# Successive edits to an antibody Fv against a YkoF-domain protein

The target is the thiamin/hydroxymethyl pyrimidine-binding YkoF putative domain-containing protein from Moorellaceae.

Target sequence: MMLACQLSLYPLGTAAYTPVIKEAVAALEQSGVEVEVNAMSTIIRGEEEAIWRAARQLFRVAADRGEAVLIMTVSNRCGCKVATG

Starting antibody Fv, with H: (heavy) and L: (light) each numbered sequentially: VH: QVQLVQSGGGVVQPRRSLRLSCAASGFTFSKSNMHWVRQAPGKGLEWVAVILRVLDSEYYADSVKGRFTVSRDNSKNTLYLQMNSLRAEDTSVYYCARTNYIINTETYKADLSDTWGQGTLVTVSS VL: QPVLTQPPSASGSPGQRVTISCSGSSSNIGGFDVNWYQQLPGTAPKLLIYSDNKRPSGVPDRFSGSKSGTSASLAISGLQSEDEAVYYCAAGHLNLSKFSVFGGGTKLTVL

The two are predicted to dock like this:
Amino acid sequence: MMLACQLSLYPLGTAAYTPVIKEAVAALEQSGVEVEVNAMSTIIRGEEEAIWRAARQLFRVAADRGEAVLIMTVSNRCGCKVATG
Amino acid sequence: QVQLVQSGGGVVQPRRSLRLSCAASGFTFSKSNMHWVRQAPGKGLEWVAVILRVLDSEYYADSVKGRFTVSRDNSKNTLYLQMNSLRAEDTSVYYCARTNYIINTETYKADLSDTWGQGTLVTVSS
Amino acid sequence: QPVLTQPPSASGSPGQRVTISCSGSSSNIGGFDVNWYQQLPGTAPKLLIYSDNKRPSGVPDRFSGSKSGTSASLAISGLQSEDEAVYYCAAGHLNLSKFSVFGGGTKLTVL
């Protein structure tokens, strides 16, 4: 089942949040999902199991560095009609 | 069609520098993750560096960190590897590679787009 | 030494089935997709299997991949003389100084 997921990650209690976010996003690129990053959000698309693994790895990277909040919006209306290289 | 064409290799003395180039066509270069992978003669594959589409983040293998710099010029669709302070153990065939997950519009499934350049030999010898 | 462990060689007769193992850890195979590459002499690696068990277009279905825990396996059924090559497993890695890790390669000989 193909899913789309909007991710918002909020590292807590650190002024050095940019490296945490940068490393967490790098983990998404290794997780078997299509990644779209814009100024307001990160959207990932892929097969259901890949989406759950990617979200888990994203959060674990942040959690290893401190407390964090991850907000996820998940839909089975993936918007997968268009792929560009 | 997707192509990666490499240039810039050769024979070089230790402690010298060399820059490798990888010219890309057939895809949106600025939206691609680009890698360098090397293979020493008679040995296996070793990942060297990546430049990610997200924030142009660069990551390096410990063996090259501080000596090699990956970069790209989106106006020329070209990936670079600047290799400084070269050592004999850097002797390898160097490959550039594009590896991105994309949604296939015909199958509505995530596919891996994986394309490698032809490789270029770098020999570091006295 | 390679982060992922593969046997250095494997062999089989035409028509037989051969498996190639790839052993890692929770930092790589256990948490990330496994890809397999075929490398013929003098050529760049070619993607054979991605995301543990998926075949790119043009790869015959006699090639299959699987993963269990921190180990992965490539199976080649109906072995042909053209399958003689070096096979590499690859995976993502939790440590970004490793980012993508490879096995040492398995040289497959067709007898």

Every structure and every effect on binding described here is computed from models, and none has been tested by experiment.

1. Round 1 edits the starting design, the first current lead, with H:S57V and H:Y108W. H:S57, in CDR-H2, only grazes the target's K22, while H:Y108, in CDR-H3, lies against the target's C80 and K81. It is the double variant whose binding to the target is assessed here, and that binding is predicted to be weaker than that of the current lead, which stands. Neither new side chain settles into a reliable modelled position. Tryptophan's extra bulk may be hard to fit beside C80 and K81, though the valine could share the blame.

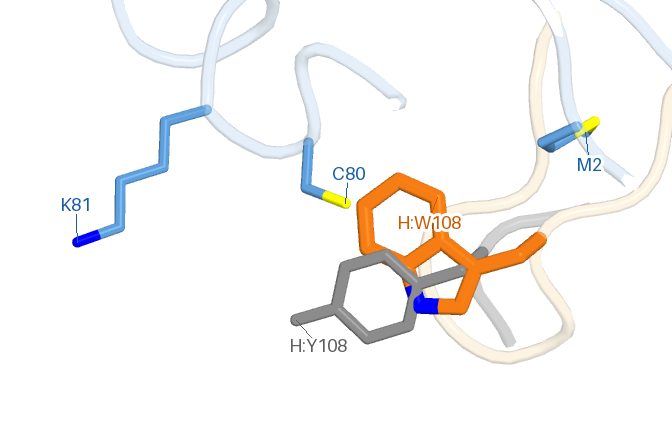
Close-up of H:Y108W with target residues M2, C80 and K81; the old side chain is gray, the new one orange and the target's residues blue. Only one of the repeated predictions is pictured each time, with dashes for its possible hydrogen bonds; the text goes by what most predictions agree on, which may be fewer bonds.

2. Round 2 combines H:R53K with L:D33G. H:R53, in CDR-H2, forms a salt bridge with the target's E29, and its side chain also hydrogen-bonds to the backbone of the target's V35. L:D33, in CDR-L1, forms a salt bridge with the target's R53. It is binding to the target that is assessed for this variant; it is predicted to bind about as strongly as the current lead, which is kept. H:K53 retains the salt bridge with E29 but loses the link to V35, and L:G33 makes no lasting contact. The positive charge kept opposite E29 may be what limits the loss.

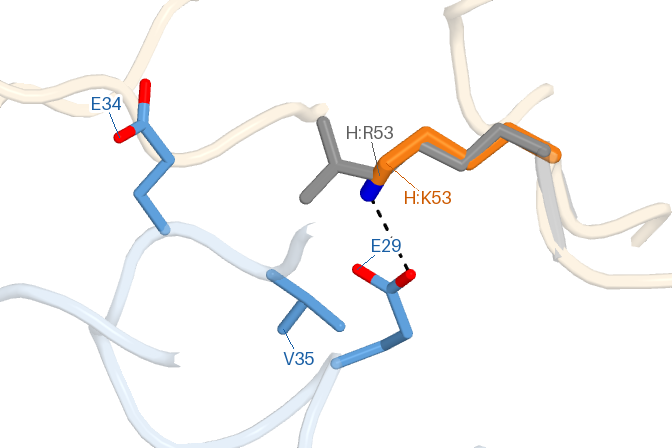
Close-up of H:R53K with target residues E29, E34 and V35.

3. Round 3 is the single edit L:G31M. L:G31, in CDR-L1, hydrogen-bonds through its own backbone to the target's Q57. If the binder undergoes L:G31M, its complex with the target is predicted to form about as readily, so the current lead does not change. The backbone bond persists, and the methionine side chain now also rests on Q57. The added contact probably counts for little, since the main interaction here never depended on a side chain.

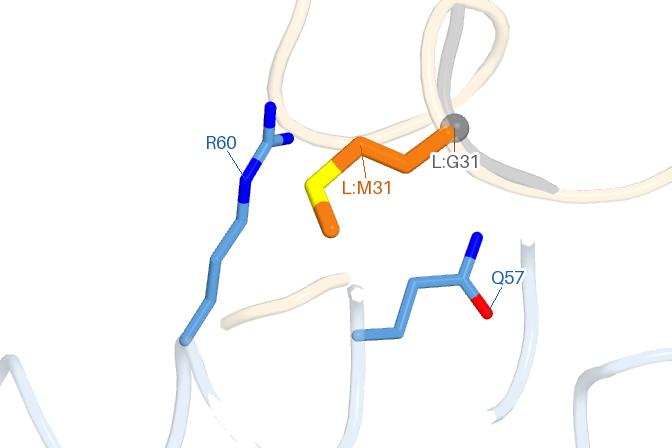
Close-up of L:G31M with target residues Q57 and R60.

4. Round 4 makes H:T105E and H:K109S, both in CDR-H3. H:T105 sits against the target's V82, and H:K109 lightly brushes the target's M2 and E47. With the two edits, predicted binding comes out about equal to that of the current lead, which remains in place. H:E105 grazes the target's C80, K81 and V82, while H:S109 touches M2 and E47 as lightly as the lysine did. Contacts this slight, before and after, would be expected to shift binding little.

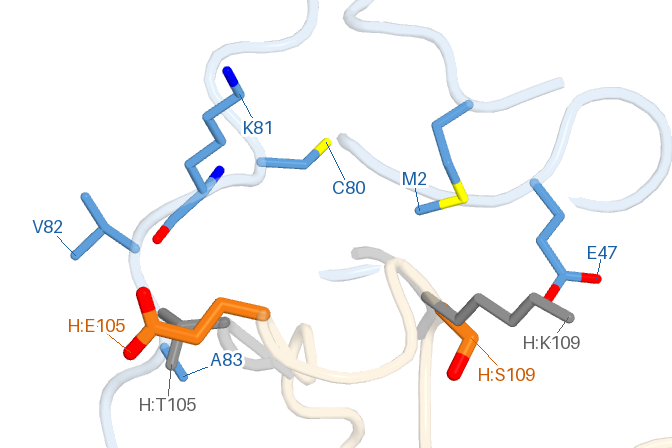
Close-up of H:T105E and H:K109S with target residues M2, E47, C80, K81, V82 and A83.

5. Round 5 pairs L:D33I with L:L94K. L:D33 holds its salt bridge with the target's R53, and L:L94, in CDR-L3, lies against the target's V61. The L:D33I and L:L94K pair is predicted to boost affinity for the target, and both edits are carried forward in a new current lead. L:I33 gives up the salt bridge and packs against the target's S31 and G32 instead, whereas L:K94 finds no lasting partner. The gain may come from the greasy isoleucine covering that small-residue loop, but the pair was not separated.

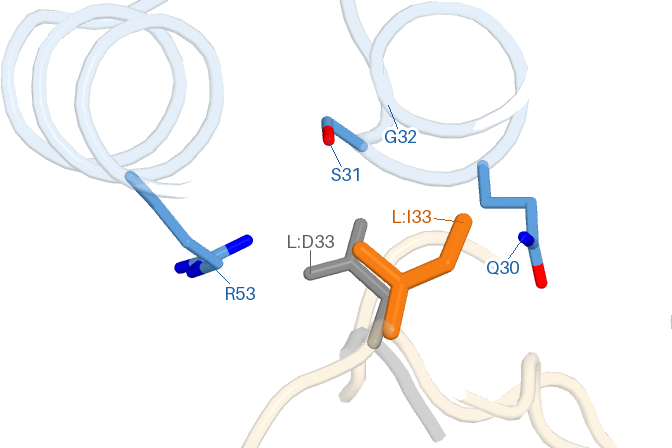
Close-up of L:D33I with target residues Q30, S31, G32 and R53.

6. Round 6 applies H:Y101L and L:F99V. H:Y101, in CDR-H3, packs on the target's G32 and V33, and its side chain hydrogen-bonds to the backbone of G32. L:F99, in CDR-L3, packs on the target's Q30. If both edits were made, binding of this binder to the target would probably be severely compromised, and the current lead is retained. Neither replacement takes up a dependable modelled position. Both edits remove an aromatic ring, which may matter, but this round cannot say which ring.

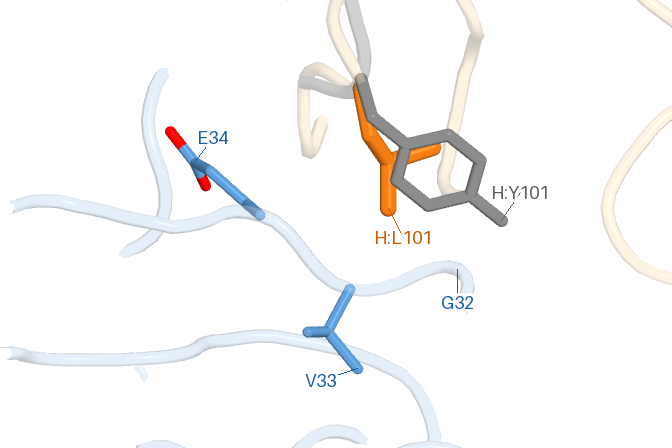
Close-up of H:Y101L with target residues G32, V33 and E34.

7. Round 7 returns to CDR-L1 with L:G31Q alone. In the current lead, the backbone of L:G31 still hydrogen-bonds to the target's Q57. It is the L:G31Q variant whose binding to the target is assessed here, and that binding is predicted to be on par with that of the current lead, which holds its place. The backbone bond to Q57 survives, and the longer polar side chain adds no steady contact of its own, a likely reason for the small effect.

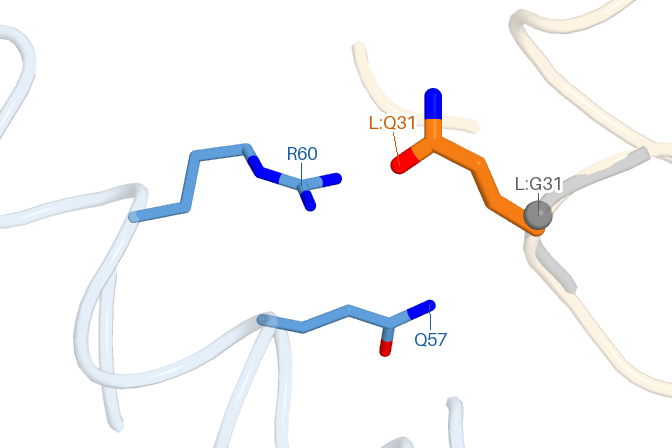
Close-up of L:G31Q with target residues Q57 and R60.

8. Round 8 joins H:N33H to L:F32W. H:N33, in CDR-H1, hydrogen-bonds to the target's E29, and L:F32, in CDR-L1, packs on the target's Q30. It is binding to the target that is assessed for this variant; it is predicted to bind far less strongly than the current lead, which goes unaltered into the next round. Neither new residue is placed with confidence. Both replacements are larger than the residues they displace and may crowd the interface, but their effects cannot be told apart.

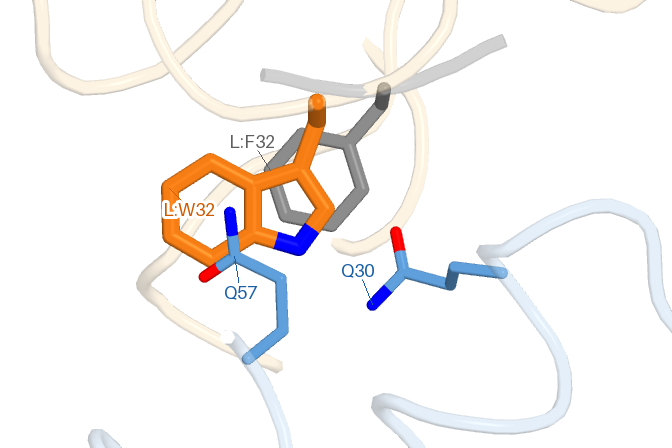
Close-up of L:F32W with target residues Q30 and Q57.

9. Round 9 tests H:L55Y by itself. H:L55, in CDR-H2, packs on the target's K22. If the binder undergoes H:L55Y, its complex with the target is predicted to form more readily, and the tyrosine joins the current lead. H:Y55 keeps the contact with K22 and extends it to the target's V25. The larger aromatic side chain probably helps by covering more of the helix surface, and here no second edit clouds the comparison.

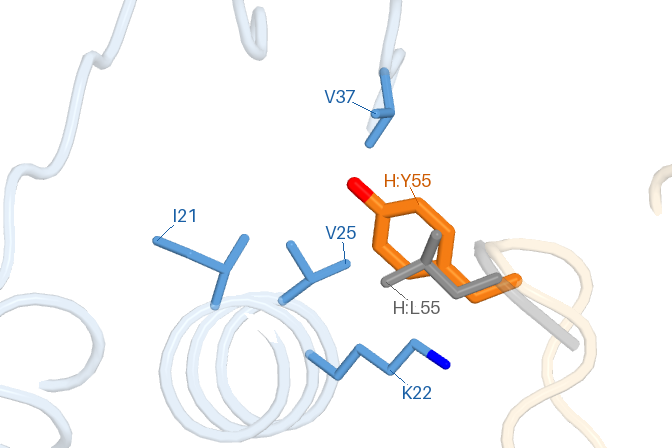
Close-up of H:L55Y with target residues I21, K22, V25 and V37.

10. Round 10 changes two neighbors in CDR-L1, with L:F32Q and L:I33M. L:F32 packs on the target's Q30 and Q57, and L:I33 on the target's S31 and G32. With both edits, predicted binding comes out weaker than for the current lead, which is left as it was. L:Q32 merely skims Q30 and Q57, and L:M33 shifts from G32 toward the target's R53. Nearby, the salt bridge between L:D52 and the target's R53 disappears. Losing the aromatic surface at position 32 is a plausible cause, though the methionine may contribute.

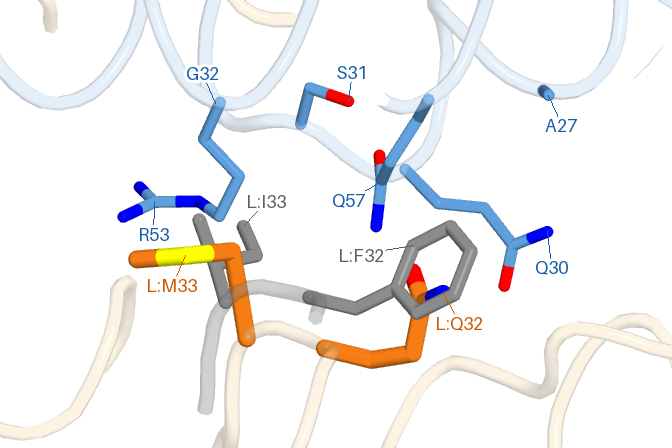
Close-up of L:F32Q and L:I33M with target residues A27, Q30, S31, G32, R53 and Q57.

11. Round 11 sets H:R53P beside H:Y55H in CDR-H2. H:R53 forms its salt bridge with the target's E29 and bonds to the backbone of V35, while H:Y55 covers the target's K22 and V25. The double edit is predicted to compromise affinity for the target, and the current lead is unchanged. H:P53 makes only passing contact with E29, and H:H55 keeps K22 but loses V25. Proline carries no charge to pair with E29, which likely accounts for part of the loss; the smaller histidine may add to it.

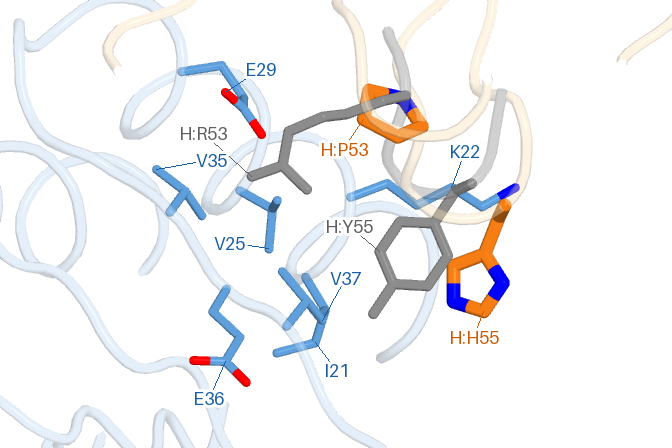
Close-up of H:R53P and H:Y55H with target residues I21, K22, V25, E29, V35, E36 and V37.

12. Round 12 brings L:G31Q back, now together with L:G92Y. The backbone of L:G31 bonds to the target's Q57, and L:G92, in CDR-L3, just reaches the target's Q30. If these edits were made, binding of this binder to the target would probably be almost untouched, and the current lead continues. L:Q31 keeps the backbone bond and L:Y92 packs on Q30, but L:I33 loses its packing on the target's S31 and G32. Contacts won and lost may roughly cancel.

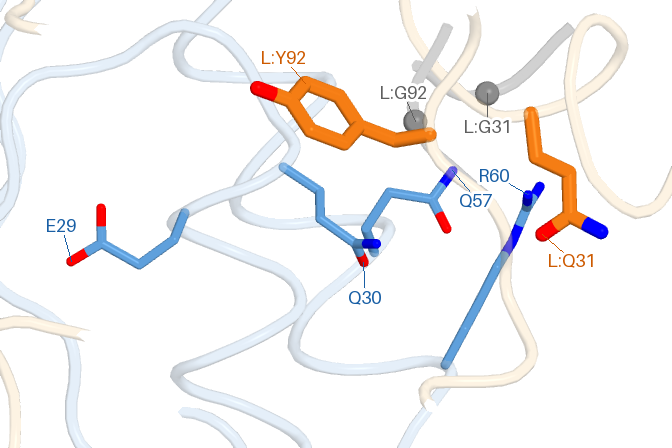
Close-up of L:G31Q and L:G92Y with target residues E29, Q30, Q57 and R60.

13. Round 13 makes H:Y101S alone. H:Y101 packs on the target's G32 and V33. It is the H:Y101S variant whose binding to the target is assessed here, and that binding is predicted to be about equal to that of the current lead, which is not replaced. The small serine barely meets G32 and V33, and H:I103 loses its packing on the target's E34 and R45. Elsewhere in the loop, H:N104, H:T105 and H:Y108 pick up contacts with V82, C80 and M2 respectively, which may offset the loss.

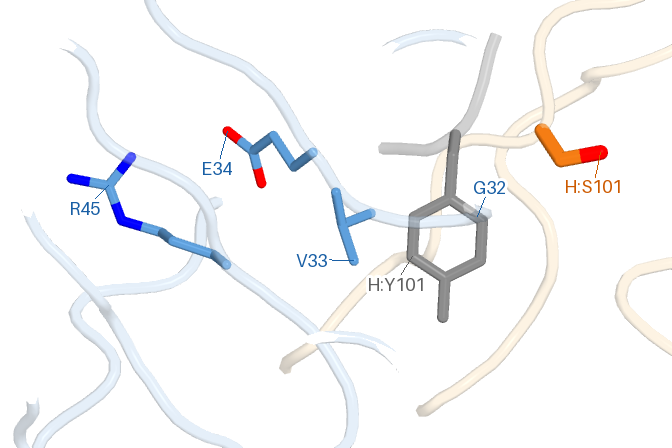
Close-up of H:Y101S with target residues G32, V33, E34 and R45.

14. Round 14 tries H:Y101R at the same site, where the tyrosine again packs on the target's G32 and V33. It is binding to the target that is assessed for the H:Y101R variant; it is predicted to bind about as strongly as the current lead, which persists. H:R101 only skirts V33 and E34, and H:I103 no longer packs on R45. The contacts alone do not explain why so little is lost, although a positive charge near E34 could compensate in part.

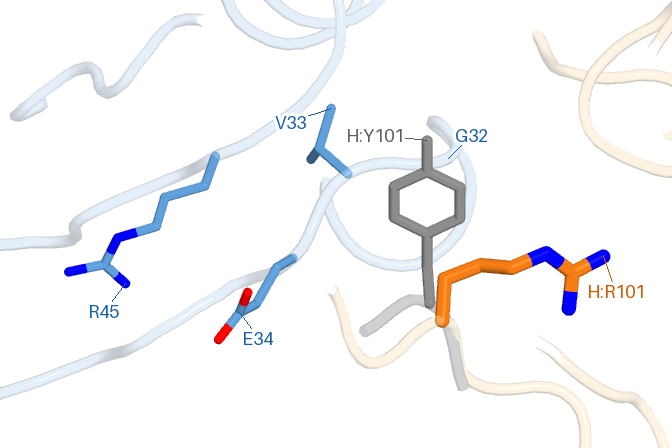
Close-up of H:Y101R with target residues G32, V33, E34 and R45.

15. Round 15 couples H:R53L with H:Y101F. H:R53 has its salt bridge with the target's E29 and its bond to the backbone of V35; H:Y101 packs on G32 and V33. If the binder undergoes both edits, its complex with the target is predicted to form less readily, and the current lead stays. H:F101 preserves the packing on G32 and V33, but H:L53 scarcely meets E29. The uncharged leucine cannot replace the salt bridge, so it is the likelier source of the loss, though this is not isolated.

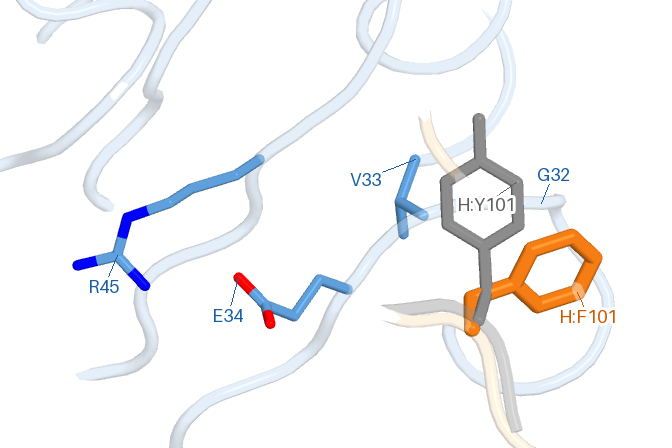
Close-up of H:Y101F with target residues G32, V33, E34 and R45.

16. Round 16 makes H:A110V, in CDR-H3, and L:G31A. H:A110 has no steady contact with the target, and the backbone of L:G31 bonds to the target's Q57. With the pair, predicted binding comes out stronger than for the current lead, and both edits enter the new one. H:V110 now packs on the target's G46, while L:A31 only grazes R53 and Q57. The salt bridge from L:D52 to the target's R53 is lost. Valine's larger nonpolar surface may explain the gain, but the alanine's share is unknown.

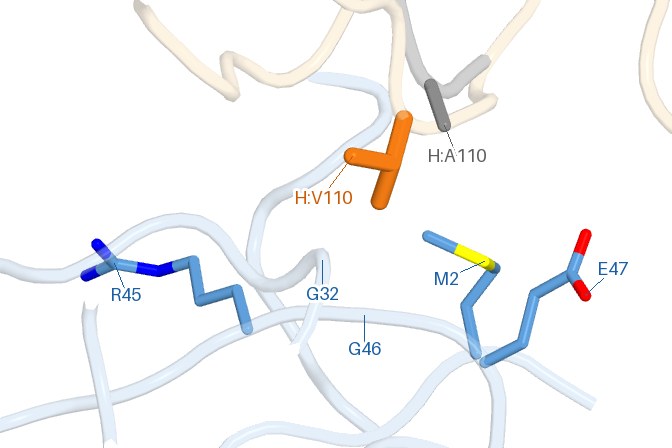
Close-up of H:A110V with target residues M2, G32, R45, G46 and E47.

17. Round 17 trims CDR-H3 with H:T105S and H:Y108G. H:T105 slightly touches the target's C80 and V82, and H:Y108 packs on C80 and K81. The two edits together are predicted to boost affinity for the target, and both are kept. H:S105 now forms a backbone-to-backbone hydrogen bond with V82, H:G108 keeps only faint contact with M2, C80 and K81, and L:D52 regains its salt bridge with the target's R53. Smaller side chains may let the loop approach V82 more closely, though neither edit was tested alone.

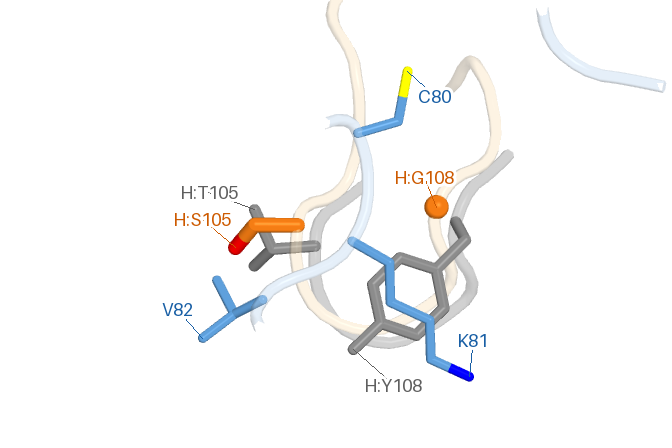
Close-up of H:T105S and H:Y108G with target residues C80, K81 and V82.

The lead after round 17 is the best design overall, and its predicted binding is far stronger than that of the starting design. It carries H:L55Y, H:T105S, H:Y108G, H:A110V, L:G31A, L:D33I and L:L94K.

Final design, H: and L: chains: VH: QVQLVQSGGGVVQPRRSLRLSCAASGFTFSKSNMHWVRQAPGKGLEWVAVILRVYDSEYYADSVKGRFTVSRDNSKNTLYLQMNSLRAEDTSVYYCARTNYIINSETGKVDLSDTWGQGTLVTVSS VL: QPVLTQPPSASGSPGQRVTISCSGSSSNIGAFIVNWYQQLPGTAPKLLIYSDNKRPSGVPDRFSGSKSGTSASLAISGLQSEDEAVYYCAAGHKNLSKFSVFGGGTKLTVL

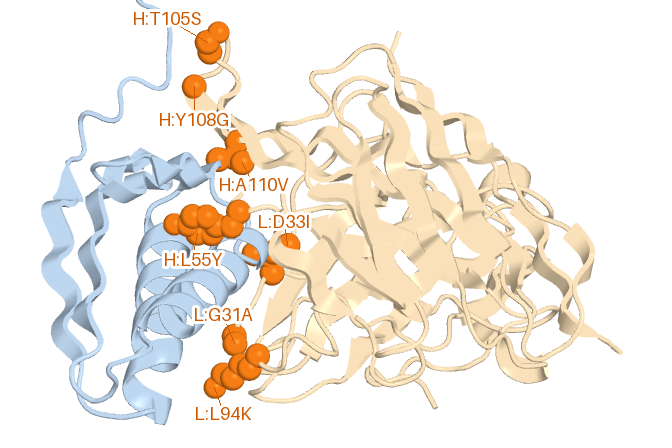
The whole final complex, with the target pale blue, the binder pale orange and the side chains that differ from the start shown as orange spheres.

**What this target wants from a binder**

The predictions favor a positive charge at H:53, facing the target's E29. Lysine is tolerated there in a paired edit, while the pairs that bring in proline or leucine both fare worse. At H:55 they favor a broad aromatic: tyrosine over K22 and V25 is the one improvement traced to a single edit.

In CDR-L1, L:F32 is best left alone, since the pairs that replace it with tryptophan or glutamine both lose binding. Beside it, L:33 appears to suit isoleucine against S31 and G32, and the original salt bridge to the target's R53 seems dispensable. L:31 is forgiving: methionine and glutamine change little, and alanine appears in a winning pair.

In CDR-H3, H:101 tolerates serine and arginine, so the heavy loss in the H:Y101L and L:F99V pair points more toward L:F99, which is safest kept aromatic. Small residues at H:105 and H:108 are favored together near C80 to V82, whereas bulky tryptophan at H:108 appears in a losing pair. A modest nonpolar side chain at H:110, against G46, also looks useful.

H:N33, bonded to E29, is worth keeping, though its only replacement was tested alongside another edit. L:K94 calls for caution: it arrived in a winning pair, yet in the final model it lies near the target's R60, a like charge, so its own value remains open.